Designing a Minibinder for a DUF1828 Domain-Containing Protein

A tryptophan, with its broad aromatic ring, sits on one strand of our target, a DUF1828 domain-containing protein from unclassified Spirulinaceae. We approach this protein with a 92-residue minibinder. Every structure and binding effect here is a computed estimate that experiments would have to confirm.

The target sequence: MKRAELEALGRSLRRINPSLLRKPADVSTRIWYQGGEPYFDVFVDLKAGEIDWFQVTLRGRFLCWRRDGTGWQTGTTNELQTEVQVLYPASKTVTLDDTLDGQFVHCVQSLLATRADDPLLGRLAAFCTQAYLQVS

The starting binder: GYSEETIEKVIDKFDELIDKVEEEGLDYDVGRIDDIELYVIKQEDGIYVVRMFLDDKYSKSPLLNDNFKEIRASSAEEAKEKARKLVKKYLN

The predicted pose of the binder on its target:
Amino acid sequence: MKRAELEALGRSLRRINPSLLRKPADVSTRIWYQGGEPYFDVFVDLKAGEIDWFQVTLRGRFLCWRRDGTGWQTGTTNELQTEVQVLYPASKTVTLDDTLDGQFVHCVQSLLATRADDPLLGRLAAFCTQAYLQVS
Amino acid sequence: GYSEETIEKVIDKFDELIDKVEEEGLDYDVGRIDDIELYVIKQEDGIYVVRMFLDDKYSKSPLLNDNFKEIRASSAEEAKEKARKLVKKYLN
Repeated sequence: MKRAELEALGRSLRRINPSLLRKPADVSTRIWYQGGEPYFDVFVDLKAGEIDWFQVTLRGRFLCWRRDGTGWQTGTTNELQTEVQVLYPASKTVTLDDTLDGQFVHCVQSLLATRADDPLLGRLAAFCTQAYLQVS
Repeated sequence: GYSEETIEKVIDKFDELIDKVEEEGLDYDVGRIDDIELYVIKQEDGIYVVRMFLDDKYSKSPLLNDNFKEIRASSAEEAKEKARKLVKKYLN
């Protein structure tokens, strides 16, 4: 993926704040960044200020990290189904890769790194660097 | 499932949020009925994205997408129609 495209994807991420309703302090807070193209989303769960989980979906590809010991996973979503999915809505699914997709991890790390202006996205880019080094 | 009263409240809340986004020129607005989070987003190309998260259904599974439902529409009126169908399908 070219640098200009990575920068455009990163610029398109817009933070969507959750409901203003008060939740207990020990419950994870979910932050959503909606991307500028369909099926491009970043979700982050923070618990006590620490990343507990995050997930990136982009163009039918999936990257996830979990603090619970599961670690890094990549895969393919069913999100690229056409208008048929709208007429016959089904749960979105993920088919996990047997091994981490280093090319996709690098892509996600690179696009998140273009958003160092957002402290949380910058933290996620740093997290992705760890996965990328594992597959490199 | 949810009660008919709750389903109607969610439908009415989506109508309210969509109208507010359109009338006030907002980028997005959010609401909540019980454990249901409602999102209405207007993208730069004018496309409405309506999402519903079932907060108590949040999962650490890679299948987080099972916890939210979404429609896309090119107008406020289409968004309301599709949101009503979405709510009736997933909260019944």

Each step makes substitutions in the binder and is compared with the parent sequence, meaning the best design so far.

We begin with aspartate 66 to leucine, in a loop. The starting binder has no reliable placement, so we cannot say what the aspartate touches. The substitution improves predicted affinity, and we keep it. Leu66 rests against the target's Phe43 and Trp53, rings that probably suit a hydrocarbon better than a charge.

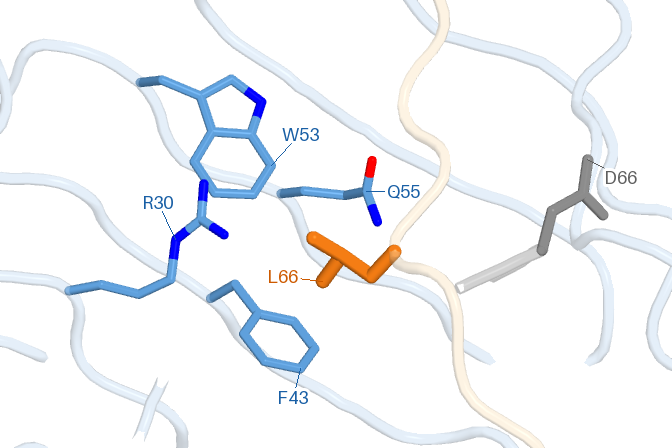
Aspartate 66 to leucine near target Phe43 and Trp53, with the old side chain gray, the new one orange and target residues blue. Dashes in these pictures mark polar contacts in a single prediction; the text follows the consensus of the predictions, so the two can differ.

Next come aspartate 27 to glutamine, valine 49 to threonine and leucine 66 to glutamate. The first two original residues graze target Arg14 and Gln34, respectively, and the leucine lies on the aromatic pair. Predicted binding is far worse than the parent's, with no dependable placement. Returning an acid to position 66 is a plausible cause, though three things change at once.

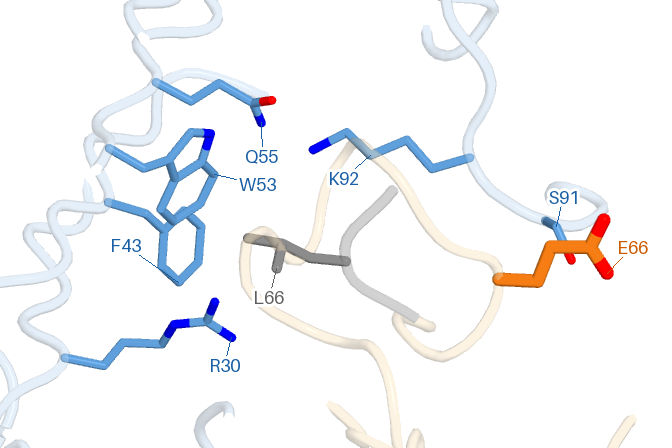
Leucine 66 to glutamate near target Phe43, Trp53 and Gln55.

Now take arginine 51 to tyrosine, proline 62 to glutamine and lysine 82 to serine. Arg51, on the third strand, lies against target Trp32 and forms a salt bridge with Asp41. The proline's backbone hydrogen-bonds to target Arg66, and the lysine has no lasting contact. This variant is the weaker binder in the prediction. Tyrosine keeps Trp32 and hydrogen-bonds to Gln34, but the salt bridge and the backbone bond are gone, and either loss may matter.

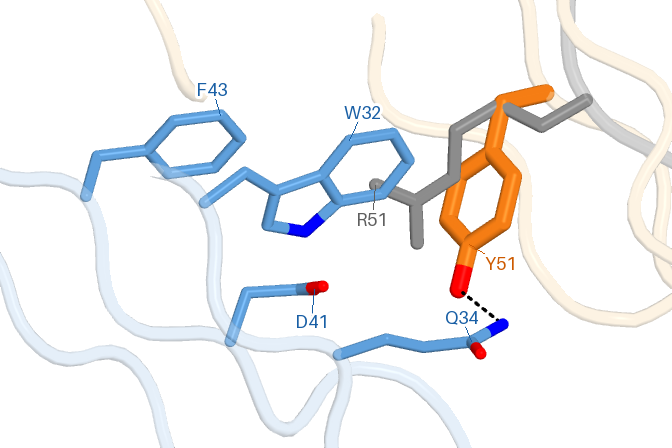
Arginine 51 to tyrosine near target Trp32, Gln34 and Asp41.

The following step pairs tyrosine 28 to leucine with tyrosine 39 to valine. On the first strand, Tyr28 touches target Ile16 and Asn17, bonding to the latter's backbone. On the second, Tyr39 covers target Ile16, Leu21 and Trp32. Against the parent, the pair sharply lowers expected affinity, and the complex becomes uncertain. Smaller side chains presumably leave this nonpolar patch poorly covered.

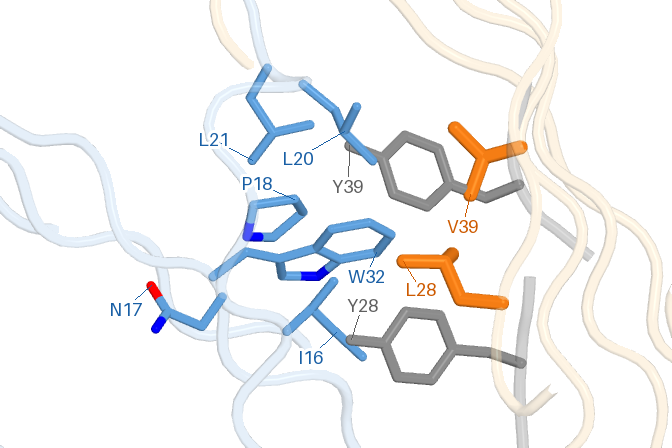
Tyrosine 39 to valine and tyrosine 28 to leucine near target Ile16, Asn17, Leu21 and Trp32.

We turn to glutamine 43 to arginine, serine 59 to isoleucine and asparagine 65 to leucine. Gln43, on the second strand, bonds to the backbone of target Gly35. In the loop, Ser59 makes no steady contact and Asn65 leans on target Lys92. The set improves predicted affinity and becomes the parent sequence. Arg43 hydrogen-bonds to the target backbone at Ser12, Gln34 and Gly35, and to the Gln34 side chain. Leu65 meets target Gln55 and Val94, while Ile59 only brushes Lys92. Both the bonding and the packing could contribute.

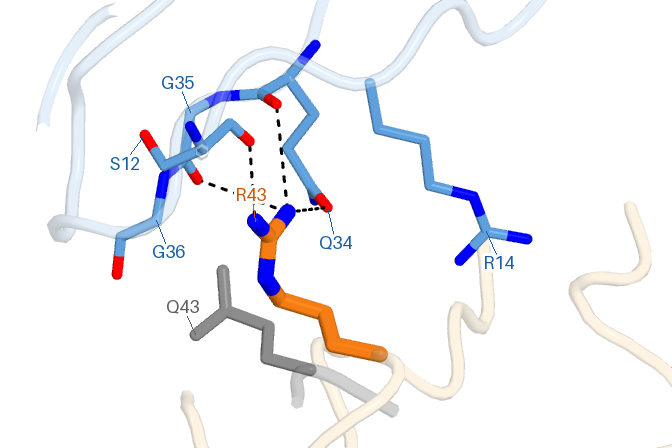
Glutamine 43 to arginine near target Ser12, Gln34 and Gly35.

Consider leucine 66 to aspartate with glutamate 70 to tryptophan. Leu66 now touches target Phe43 and makes a backbone bond to Lys92, while Glu70, on the fourth strand, packs and hydrogen-bonds against target Tyr39. Computed binding is much worse than the parent's, and no convincing complex forms. Reversing our first substitution probably hurts, and the tryptophan's share is unknown.

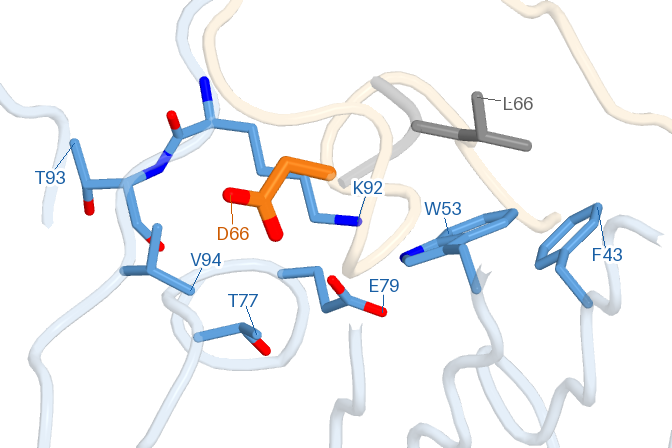
Leucine 66 to aspartate near target Phe43, Trp53 and Lys92.

Then we have valine 30 to aspartate and leucine 64 to phenylalanine. Val30 has no stable target contact, and Leu64 just skims target Arg30, Trp53, Gln55 and Arg66. The variant is predicted to be much the weaker binder, without a settled position. Such light contacts do not explain the result.

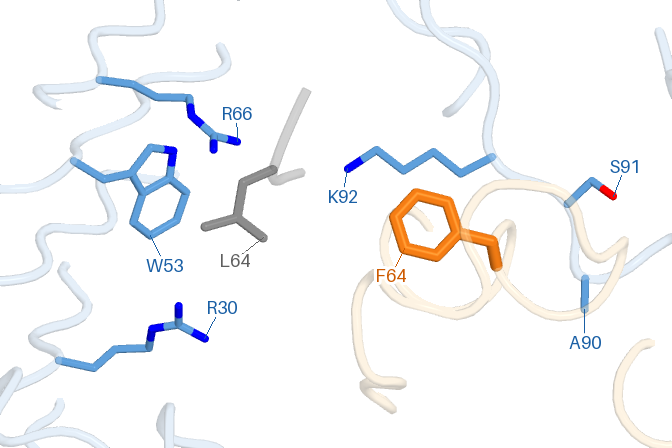
Leucine 64 to phenylalanine near target Arg30, Trp53 and Arg66.

Another step combines arginine 43 to phenylalanine, arginine 51 to alanine and leucine 66 to phenylalanine. These positions hold the bonds around target Gln34, the salt bridge to Asp41 and the packing on Phe43. Together the substitutions steeply lower modelled affinity and leave the placement unresolved. Neither arginine's polar contacts can survive, so we cannot judge the ring at 66 separately.

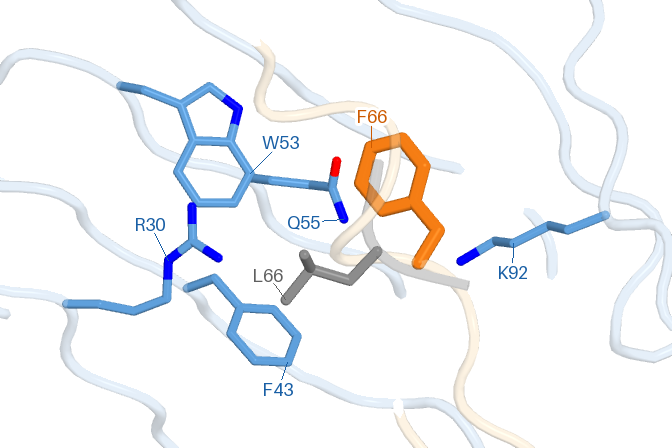
Leucine 66 to phenylalanine near target Phe43, Trp53 and Gln55.

Now we try tyrosine 28 to leucine, tyrosine 39 to glycine and leucine 54 to threonine. The tyrosines cover target Ile16, Leu21 and Trp32 between them, and Leu54 grazes target Arg22 and Ala90. The combination greatly weakens predicted affinity, with no trustworthy complex. Lost aromatic coverage again seems likely, although the tyrosines are never changed separately.

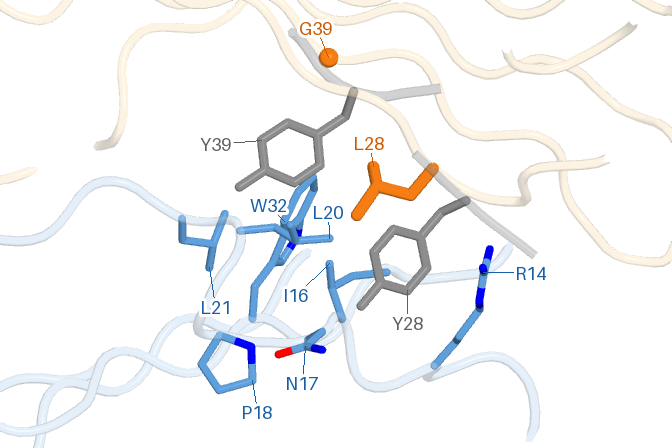
Tyrosine 39 to glycine and tyrosine 28 to leucine near target Ile16, Leu21 and Trp32.

Our next pair is aspartate 29 to serine and phenylalanine 68 to serine. Asp29 makes no lasting contact, while Phe68, on the fourth strand, presses against target Tyr39 and Phe43. Predicted binding is far better than the parent's, and both serines are carried forward. Ser29 stays clear of the target, and Ser68 only brushes its Tyr39. The contacts do not account for the gain. The ring may have crowded the interface, or removing the acid may help.

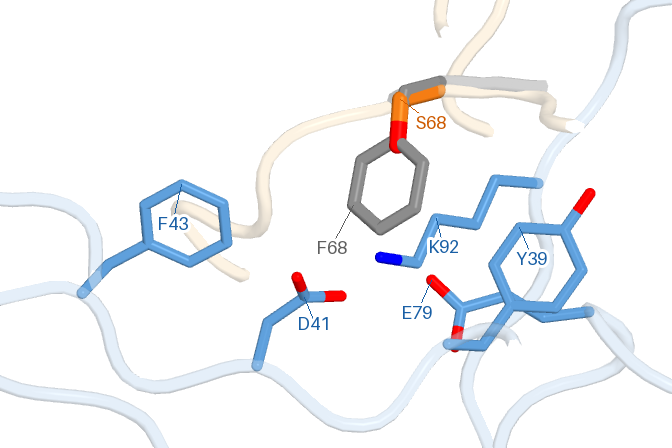
Phenylalanine 68 to serine near target Tyr39, Asp41 and Phe43.

Here is a single substitution, arginine 43 to glutamine, at the residue bonding to target Ser12, Gln34 and Gly35. The variant is computed to be the weaker binder. Glutamine keeps only the Gly35 bond. Elsewhere, binder Tyr28 loses its bond to target Asn17, and binder Leu63 loses target Val94. This isolates the arginine's contribution, which probably comes from its reach and its wealth of hydrogen-bond donors.

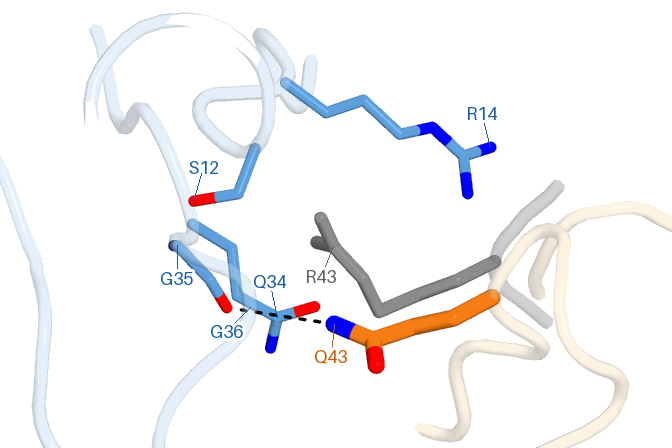
Arginine 43 to glutamine near target Ser12, Gln34 and Gly35.

Aspartate 45 to asparagine changes a loop residue with no regular target contact. It keeps predicted affinity about at baseline, and the parent stays. The asparagine also makes no steady contact, which likely explains the tolerance, although binder Leu63 slips off target Leu96.

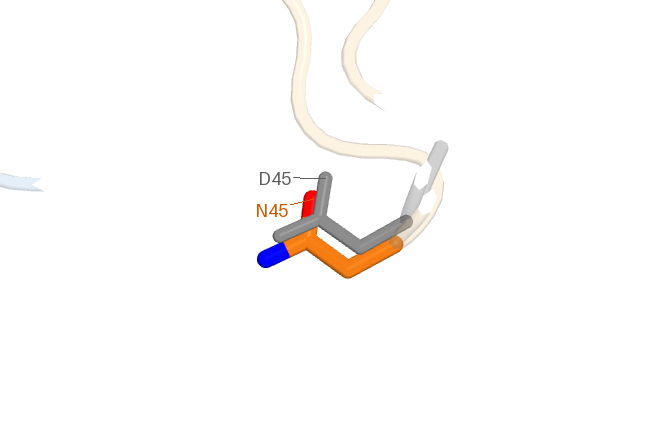
Aspartate 45 to asparagine, with no target residue near enough to draw.

We move to aspartate 27 to glutamine, arginine 43 to lysine and glutamate 70 to isoleucine. Asp27 now forms a salt bridge with target Arg14, Arg43 holds its hydrogen bonds, and Glu70 lies along target Tyr39. The set severely weakens expected affinity, and the placement becomes unreliable. Glutamine cannot form a salt bridge, and lysine keeps arginine's charge without its broad bonding group, so several losses may add up.

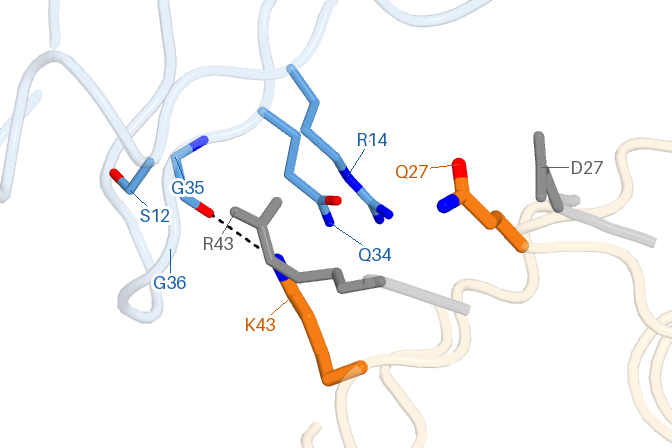
Arginine 43 to lysine and aspartate 27 to glutamine near target Arg14, Gln34 and Gly35.

Next are arginine 43 to asparagine, asparagine 67 to tyrosine and lysine 89 to leucine. Besides the familiar Arg43 bonds, Asn67 bonds to the backbone of target Ala90 and touches Lys92, while Lys89, in the second helix, skims target Thr82 and Pro89. Modelled binding is far worse than the parent's. Asn43 merely grazes target Arg14, Tyr67 keeps Lys92 but loses the bond, and Leu89 finds target Val86. That packing apparently cannot replace the missing hydrogen bonds.

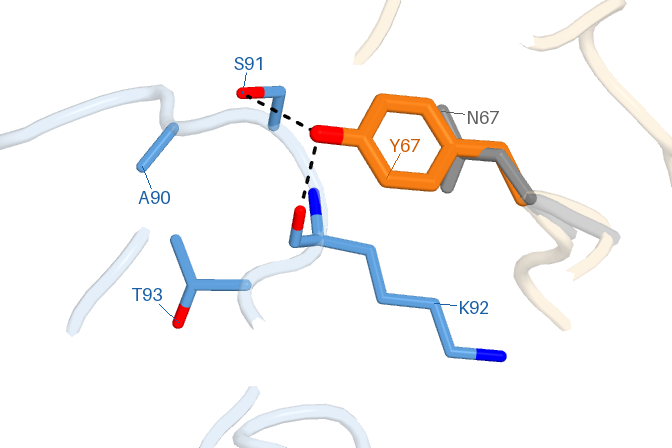
Asparagine 67 to tyrosine near target Ala90, Ser91 and Lys92.

Now come phenylalanine 14 to leucine, lysine 42 to leucine and lysine 69 to proline. Phe14, in the first helix, has no steady target contact. Lys42 bonds through its backbone to target Arg14, and Lys69 touches target Ala90 and bonds to the backbone of Ser91. The variant is the weaker binder by prediction. Leu14 remains away from the target and Leu42 keeps the backbone bond, but Pro69 only brushes target Tyr39. Proline may distort the fourth strand, since its neighbor Asn67 also lets go of target Ala90.

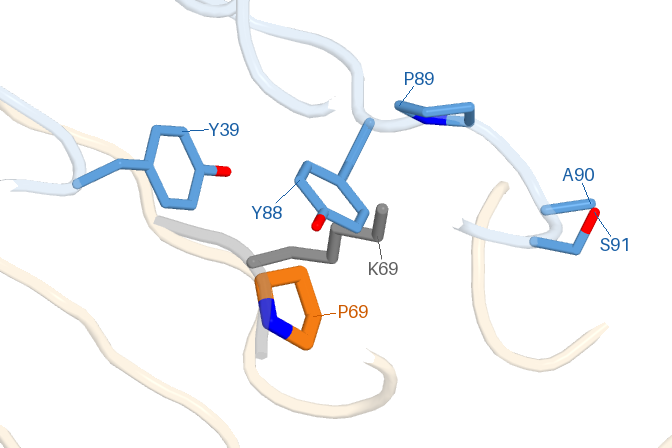
Lysine 69 to proline near target Tyr39, Ala90 and Ser91.

Take arginine 51 to methionine with serine 61 to asparagine. The arginine engages target Trp32 and Asp41, and the serine lightly touches target Val94. Relative to the parent, the pair lowers computed affinity. Asn61 sits closer against Val94, and methionine preserves the Trp32 packing. But the salt bridge disappears, and binder Glu70 comes near the like-charged Asp41. As with tyrosine at 51, packing without a positive charge seems insufficient.

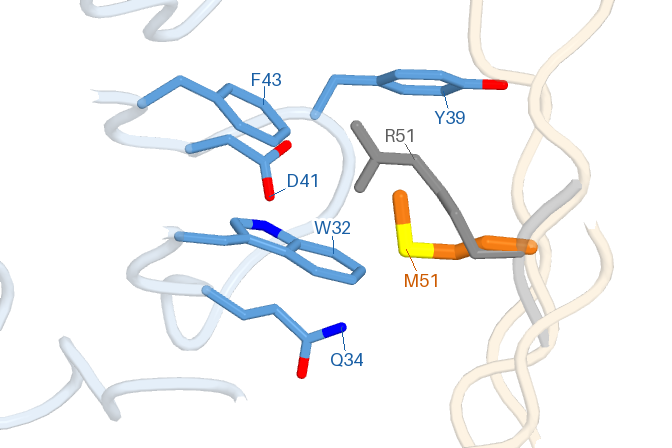
Arginine 51 to methionine near target Trp32 and Asp41.

Then we have tyrosine 58 to glutamate, leucine 65 to asparagine and glutamate 70 to histidine. Tyr58 grazes target Ser91 and Lys92, Leu65 rests on target Gln55, and Glu70 lies along target Tyr39. The substitutions weaken predicted affinity. His70 keeps the backbone bond and adds target Pro38, but positions 58 and 65 lose touch with the target, which may outweigh that addition.

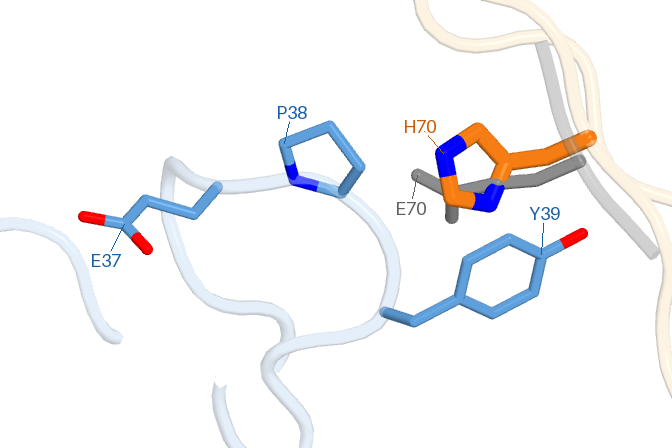
Glutamate 70 to histidine near target Glu37, Pro38 and Tyr39.

The best design overall is therefore the one that gained the serine pair. It carries Ser29, Arg43, Ile59, Leu65, Leu66 and Ser68, has a confidently modelled interface, and is predicted to bind far better than the start.

Its sequence: GYSEETIEKVIDKFDELIDKVEEEGLDYSVGRIDDIELYVIKREDGIYVVRMFLDDKYIKSPLLLLNSKEIRASSAEEAKEKARKLVKKYLN

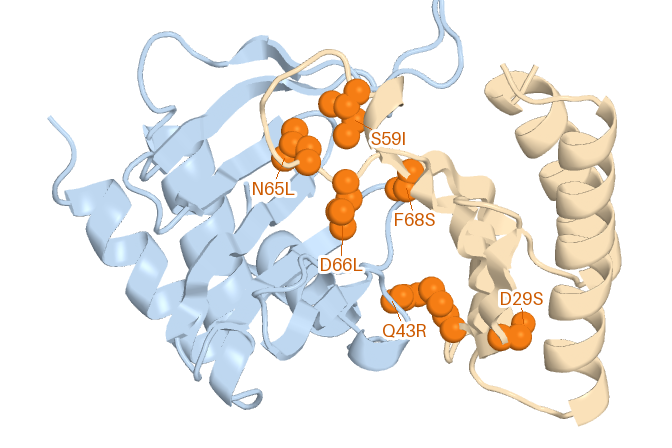
The final complex, with the target pale blue, the binder pale orange and side chains that differ from the start as orange spheres.

So what does this target want? The predictions most directly favor leucine at binder position 66, against target Phe43, and arginine at 43, bonding to the target backbone around Gln34. With less certainty, because substitutions came together, they favor arginine at 51 for target Trp32 and Asp41, tyrosines at 28 and 39 over the patch around target Leu20 and Leu21, aspartate at 27 for target Arg14, and leucine at 65. Along the fourth strand, they favor Asn67 and Lys69 for bonding to the target backbone, and a small serine at 68, accompanied by serine at 29. They argue against an acid at 66, shortening Arg43, removing the charge at 51, shrinking both tyrosines, and putting proline at 69.